Predicted effects of edits to a nanobody against phenol hydroxylase P5 protein

The target was the phenol hydroxylase P5 protein from Bacillota.

Target sequence: MTIKVNFKKSDKIVEVFSGRSLLSIARESNVFIPSPCGGNARCGGCRVKILEGNDLEDISAEEYLRLKDEEIEKGFRLACSYIVKEDIEVEV

Starting nanobody, numbered sequentially along the chain: QVQLQESGGGLVQPGGSLRLSCAASGSITSFTHLGWYRQAPGKQREPVAISYPDGSTGYAEPVKGRFTISRDNAQNKVYLQMNSLKPEDTAVYYCWLEDVIPFDISWGQGTQVTVSS

Co-folded model of the target and the binder:
Amino acid sequence: MTIKVNFKKSDKIVEVFSGRSLLSIARESNVFIPSPCGGNARCGGCRVKILEGNDLEDISAEEYLRLKDEEIEKGFRLACSYIVKEDIEVEV
Amino acid sequence: QVQLQESGGGLVQPGGSLRLSCAASGSITSFTHLGWYRQAPGKQREPVAISYPDGSTGYAEPVKGRFTISRDNAQNKVYLQMNSLKPEDTAVYYCWLEDVIPFDISWGQGTQVTVSS
């Protein structure tokens, strides 16, 4: 199953297979997301805001450790931990 | 970095078949995802087929039922069997691998597939 990721600030909409990390999709699409720890979810530096389609049922333990509750409520996620399963719109 | 080389492209008539091969310079069992993308002139690169870590496969809707991805882990090869080819399948086909860490993407050089009468 393919899904679409809309990188809002870059005006890029890409079609990709579901089940891949958002960080990987951004790299494939030449959209820069900081990854100070190289995508190991250790630092919280890959923070992005999901504008549409946020999968709130699958928030990782690493995300709860590194994001405040109010950040999660505002739609912030860690791109290296976010597995994209449905269409989303993302602000980087 | 694993290097990838595609082969098996060519000119084929509508309704024909081709089998693409992708040779990897190292083991393909250490990657999370591997698959095939294609790009037609003037179009954005689009997904074709994927092999997931659990061994399941996925296909883009335009090719579902006609294309089959497979792998040979012992020989470090990935294949795309393309049947019932149509003119809209004309594109450069790329194999790709996604590394487990640090989520790096390796692309092949591409192989041209042309479906024309």

All structures and outcomes described here were predicted by computation, and none came from experiment.

The binder bearing H33Y, Y59F and F103W was predicted to engage the target less tightly than the starting design, which remained the reference. In CDR1, Y33 kept the histidine's contact with target R20 and added a hydrogen bond to the backbone of target G19, while position 59 in CDR2 stayed peripheral. In CDR3, F103 had rested against target S24 and G39, whereas W103 lay against S24 and R27. The larger ring may have fitted poorly beside the G39 loop, although no edit was tested alone.

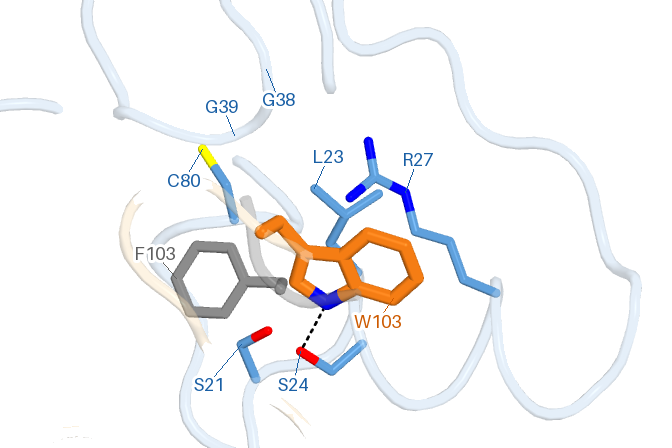
F103W is shown near target S24, R27 and G39, with the old side chain in gray, the new one in orange and target residues in blue. Each close-up shows one of several predicted models, with close polar atoms joined by dashes; a bond that most other predictions lack is treated as absent in the text.

For H33E, I50F and G58A, the computed verdict was much weaker binding. The mutant could not be placed reliably on the target. In the reference, H33 lay against target R20, and I50 of CDR2 against target F17, which G58 only grazed. Extra bulk beside F17 may have outweighed any attraction between the new glutamate and R20.

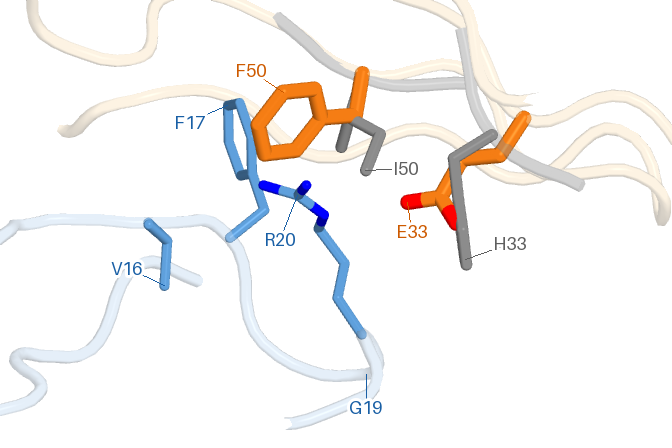
H33E and I50F are shown near target F17 and R20, with the mutant laid onto the reference pose.

With H33Y, Y59A and P102A, the complex was predicted to form about as readily as before, and the reference was kept. Y33 again bonded to the backbone of target G19, and A59 still brushed target F17. Position 102 in CDR3 lost its backbone hydrogen bond to target R27, but the binder's F103 came to rest on that arginine. These changes may have offset one another, and the aromatic ring at position 59 appeared dispensable.

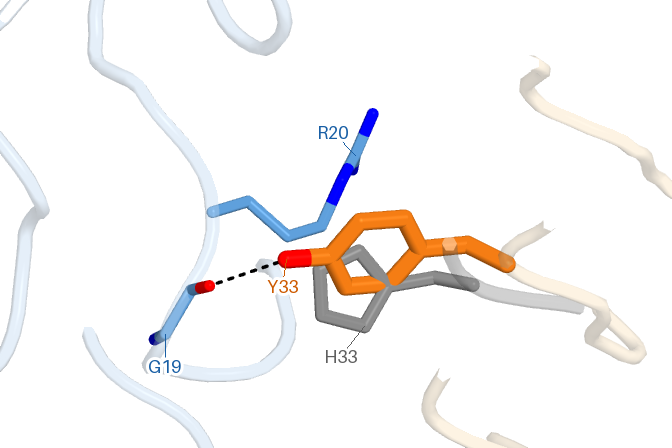
H33Y is shown beside target G19 and R20.

Against the reference, Y52Q, I101L and I105Y likely lost on binding by a wide margin. No dependable bound structure emerged. Y52 of CDR2 had formed a hydrogen bond to the backbone of target S18, while the two CDR3 isoleucines had made only glancing contacts, I101 with target N40 and I105 with target R20 and S24. Glutamine may have been too short to replace the tyrosine, or Y105 too bulky for its place.

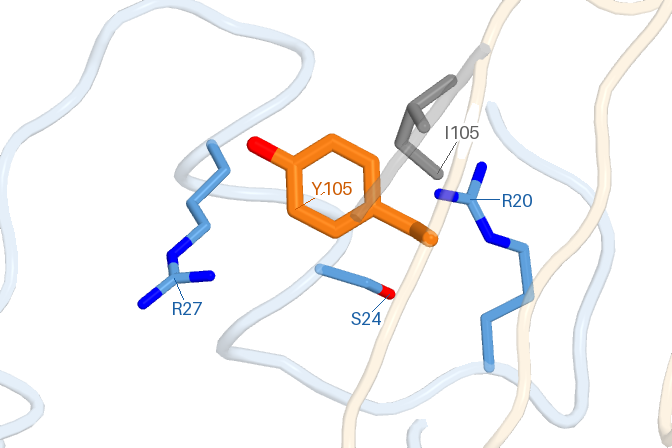
I105Y is shown near target R20, S24 and R27.

The mutant carrying I50F, Y52L and P102Y was expected to hold the target far less tightly than the reference did. Its binding mode was unresolved. The edits fell on three established contacts, with target F17, the S18 backbone and R27, respectively. Leucine has no side-chain group that could replace the hydrogen bond of Y52, and the two new rings may have caused crowding, but these effects could not be separated.

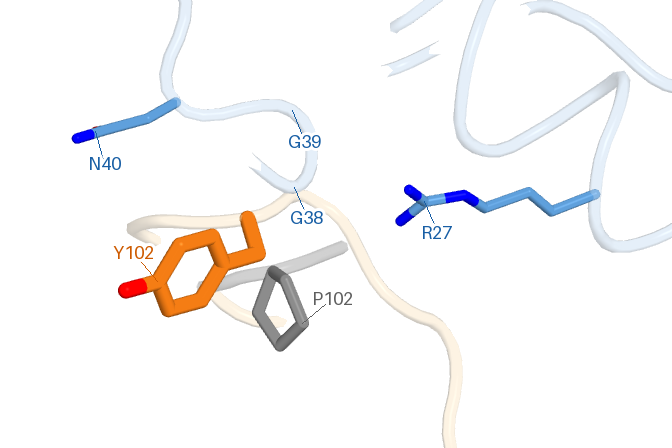
P102Y is shown near target R27, G38, G39 and N40.

For F103H alone, the prediction was stronger binding, and this mutant became the reference. Where phenylalanine had simply rested on target S24 and G39, histidine kept both contacts, reached target L23 and C80, and formed hydrogen bonds to S21, S24 and the G39 backbone. The binder's D104 also gained a salt bridge to target R27, and its E98 settled against S24. A compact ring with polar nitrogens probably suited this site, lined with serine hydroxyls and exposed backbone, better than a purely hydrocarbon ring.

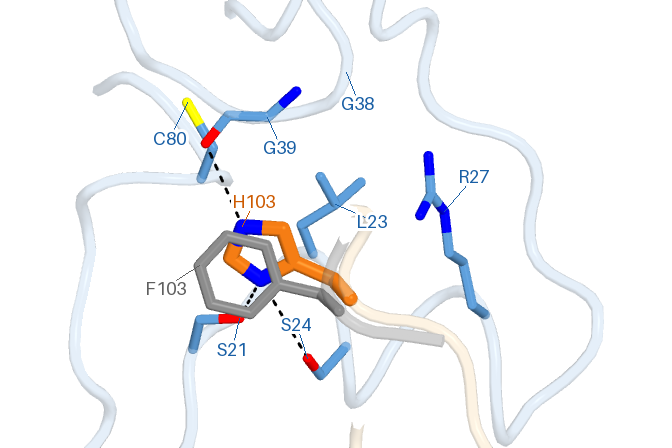
F103H is shown among target S21, L23, S24, G39 and C80.

Upon F31E, the modelled complex formed less readily, so the edit was discarded. Neither residue at this CDR1 position made a lasting contact with the target, and the only gain was a contact between binder I105 and target S24. The contacts did not explain the decline.

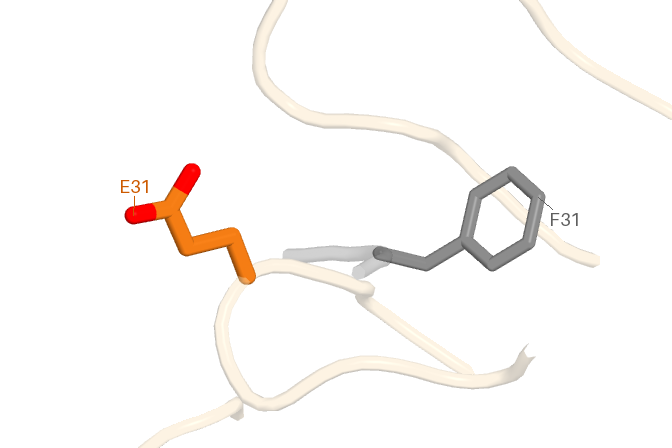
F31E is shown with the old binder laid onto the new pose and no target residue near enough to be drawn.

Compared with the reference, W96Q and D104I likely bound much more weakly. The prediction gave no credible arrangement of the two proteins. In CDR3, W96 had lain against target R20, and D104 had paired with target R27. The edits thus removed a broad aromatic surface from one arginine and an opposite charge from the other, and either loss could have contributed.

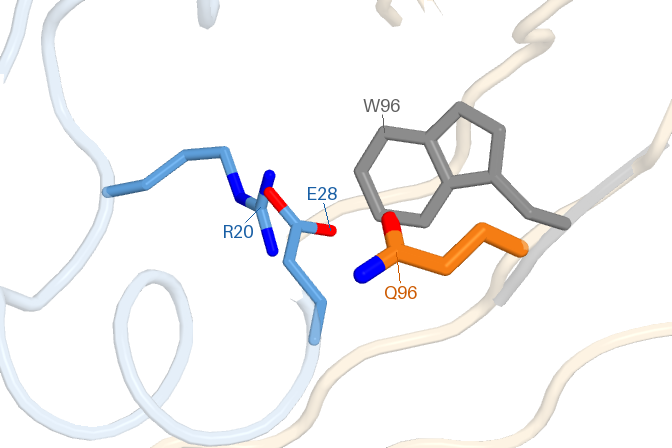
W96Q is shown near target R20 and E28.

The binder with G58F, I101T and P102G was predicted to engage the target far less tightly than the reference, and its position on the target was uncertain. G58 and I101 had been marginal contacts, whereas P102 had rested on target G38 and bonded through its backbone to target R27. Glycine might have loosened CDR3, and a phenyl ring at position 58 might have crowded target F17.

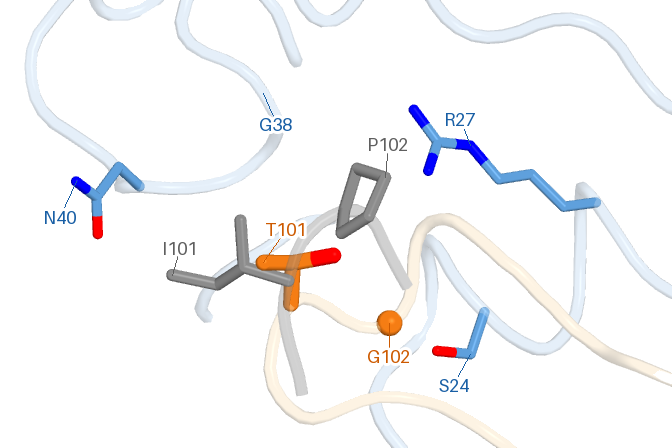
P102G and I101T are shown near target R27, G38 and N40, with the mutant laid onto the reference pose.

For E98V, I101F and D104G, the computed result was much poorer binding. No trustworthy complex was obtained. E98 had formed a salt bridge with target R20 and a hydrogen bond with target S24, D104 had paired with target R27, and I101 had skimmed the target's G38 and N40. Removing both carboxylates plausibly left CDR3 ill matched to the two arginines, although the added ring at position 101 could also have mattered.

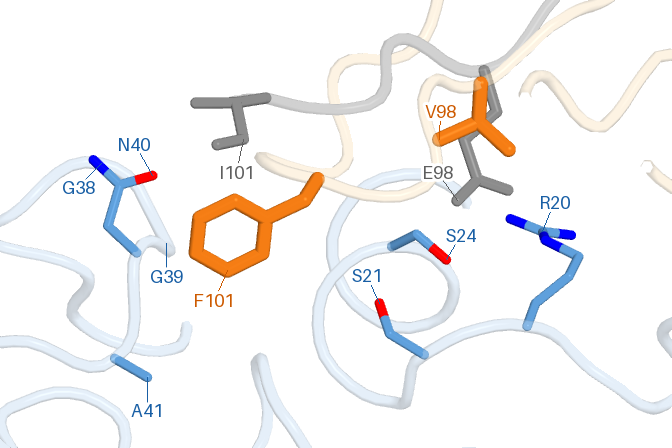
E98V and I101F are shown near target R20, S24, G38 and N40.

With Y59E and P102R, the complex was expected to form more readily, and both edits passed into the new reference. E59 remained at the fringe of target F17. R102 kept the backbone hydrogen bond to target R27 but gave up the proline's contact with G38. Elsewhere in the binder, W96 gained a hydrogen bond to target E28, and E98 replaced I50 in packing against target R20. The benefit may therefore have come from a small resettling of the interface, and could not be assigned to either edit.

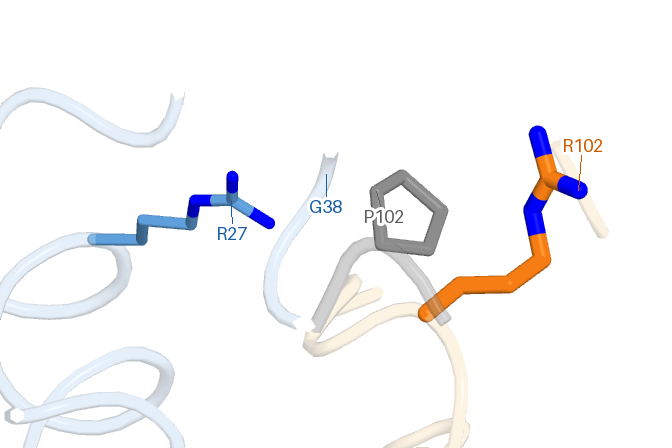
P102R is shown beside target R27 and G38.

Against this reference, I101L likely tied on binding, and it was not retained. Isoleucine had no persistent contact, and leucine only brushed target N40. Exchanging two similar side chains at the edge of the site apparently mattered little.

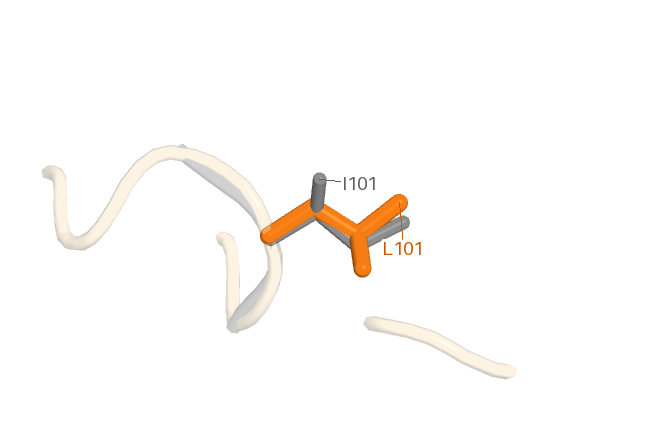
I101L is shown with no target residue near enough to be drawn.

The binder bearing I101L, D104A and I105V was predicted to hold the target about as tightly as the reference, which stayed in place. L101 made no lasting contact, A104 lost the salt bridge to target R27, and V105 only grazed target E28, against which isoleucine had packed. Binder H33 and E98 lost packing against target R20 and S24, respectively, while framework Q44 gained a hydrogen bond to the backbone of target I13. The tie suggested that the D104 salt bridge was not essential.

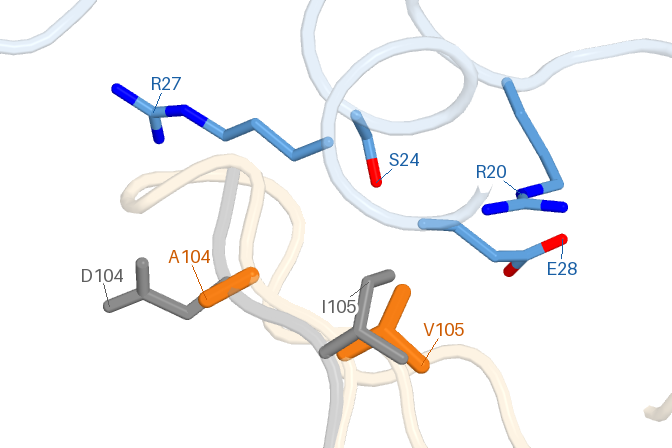
I105V and D104A are shown near target R20, S24, R27 and E28.

For F31E, P53V and D104A, the prediction was improved binding, and all three edits were carried forward. Position 31 and CDR2 position 53 had no stable target contact before or after. A104 traded the salt bridge for a faint contact with target R27, and binder H33 and E98 ceased to pack against target R20. These contacts did not account for the gain. Since F31E alone had been unfavorable earlier, and D104A had been part of a tie, the cause may have been P53V or the combination.

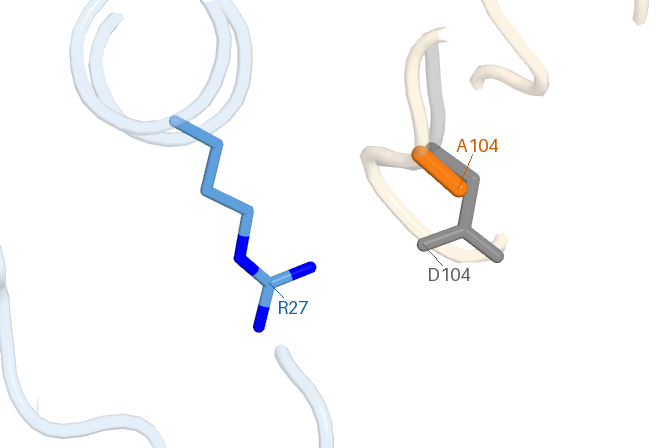
D104A is shown beside target R27.

Upon Y52S and E98L, the modelled complex formed far less readily than that of the new reference. No reliable docking position was found. Serine was probably too short to reach target S18 as the tyrosine had, and leucine could supply neither the salt bridge to target R20 nor the hydrogen bond to target S24. Every mutant altered at position 52 or 98 fared very poorly, although each also carried other edits.

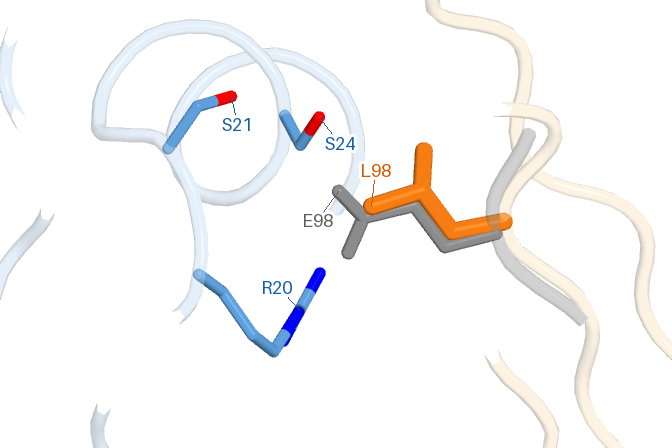
E98L is shown near target R20, S21 and S24, with the mutant laid onto the reference pose.

Against the reference, H33Y, I50V and I105N likely lost heavily on binding. Y33 restored packing on target R20 and bonded to the G19 backbone, V50 still met target F17, and N105 still met target E28. However, framework Y37 lost its hydrogen bond to E28, and binder E98 now lay close to that like-charged residue. Disturbance around E28, or thinner packing on F17, may have been responsible.

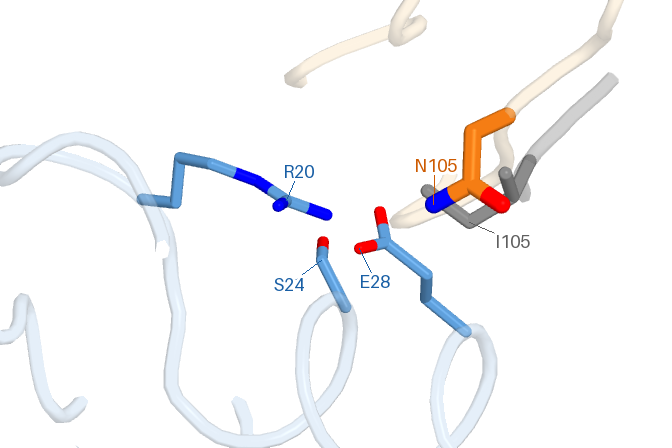
I105N is shown near target R20, S24 and E28.

The mutant carrying only I50A was predicted to engage the target far less tightly than the reference. It had no well-defined bound position. Isoleucine had packed against F17 on a target strand, and the single methyl group of alanine presumably could not fill that space. Together with the poor results of the mutants containing F50 or V50, this suggested that both size and shape mattered here.

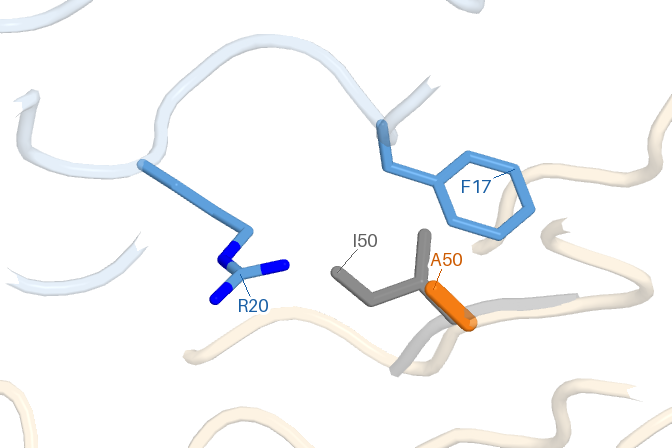
I50A is shown near target F17 and R20.

The best design overall therefore carried F31E, P53V, Y59E, P102R, F103H and D104A. It was predicted to bind far better than the starting nanobody, with a confidently modelled interface.

Final sequence: QVQLQESGGGLVQPGGSLRLSCAASGSITSETHLGWYRQAPGKQREPVAISYVDGSTGEAEPVKGRFTISRDNAQNKVYLQMNSLKPEDTAVYYCWLEDVIRHAISWGQGTQVTVSS

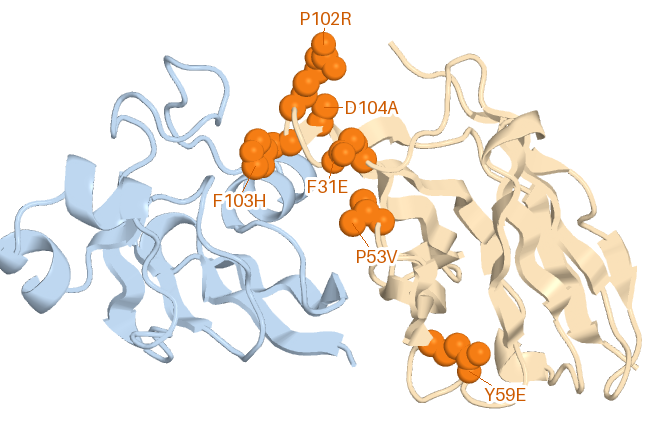
The final complex is shown with the target in pale blue, the binder in pale orange and the side chains that differ from the start as orange spheres.

Taken together, the predictions favored a small polar ring, histidine, at binder position 103, between target S21, S24 and G39, and isoleucine at position 50 against target F17. These preferences had the support of single edits. Combined edits also pointed toward keeping a glutamate at position 98 for target R20 and S24, a tryptophan at 96 for R20 and E28, and a tyrosine at 52 for the S18 backbone. The final interface further included Y37 bonded to target R20 and E28, P47 against target T2, E15 and F17, I105 and W107 against E28, and the backbones of residues 102 and 103 bonded to R27.

The predictions tolerated several side chains at binder positions 59, 101 and 102, and did not require a charge at 104. They argued against shrinking or enlarging residue 50, replacing the side chains at 52, 96 and 98, or bringing like charges together at target E28. An additional hydrogen bond was not sufficient in itself, since Y33 made one in every mutant that carried it and none of those improved predicted binding.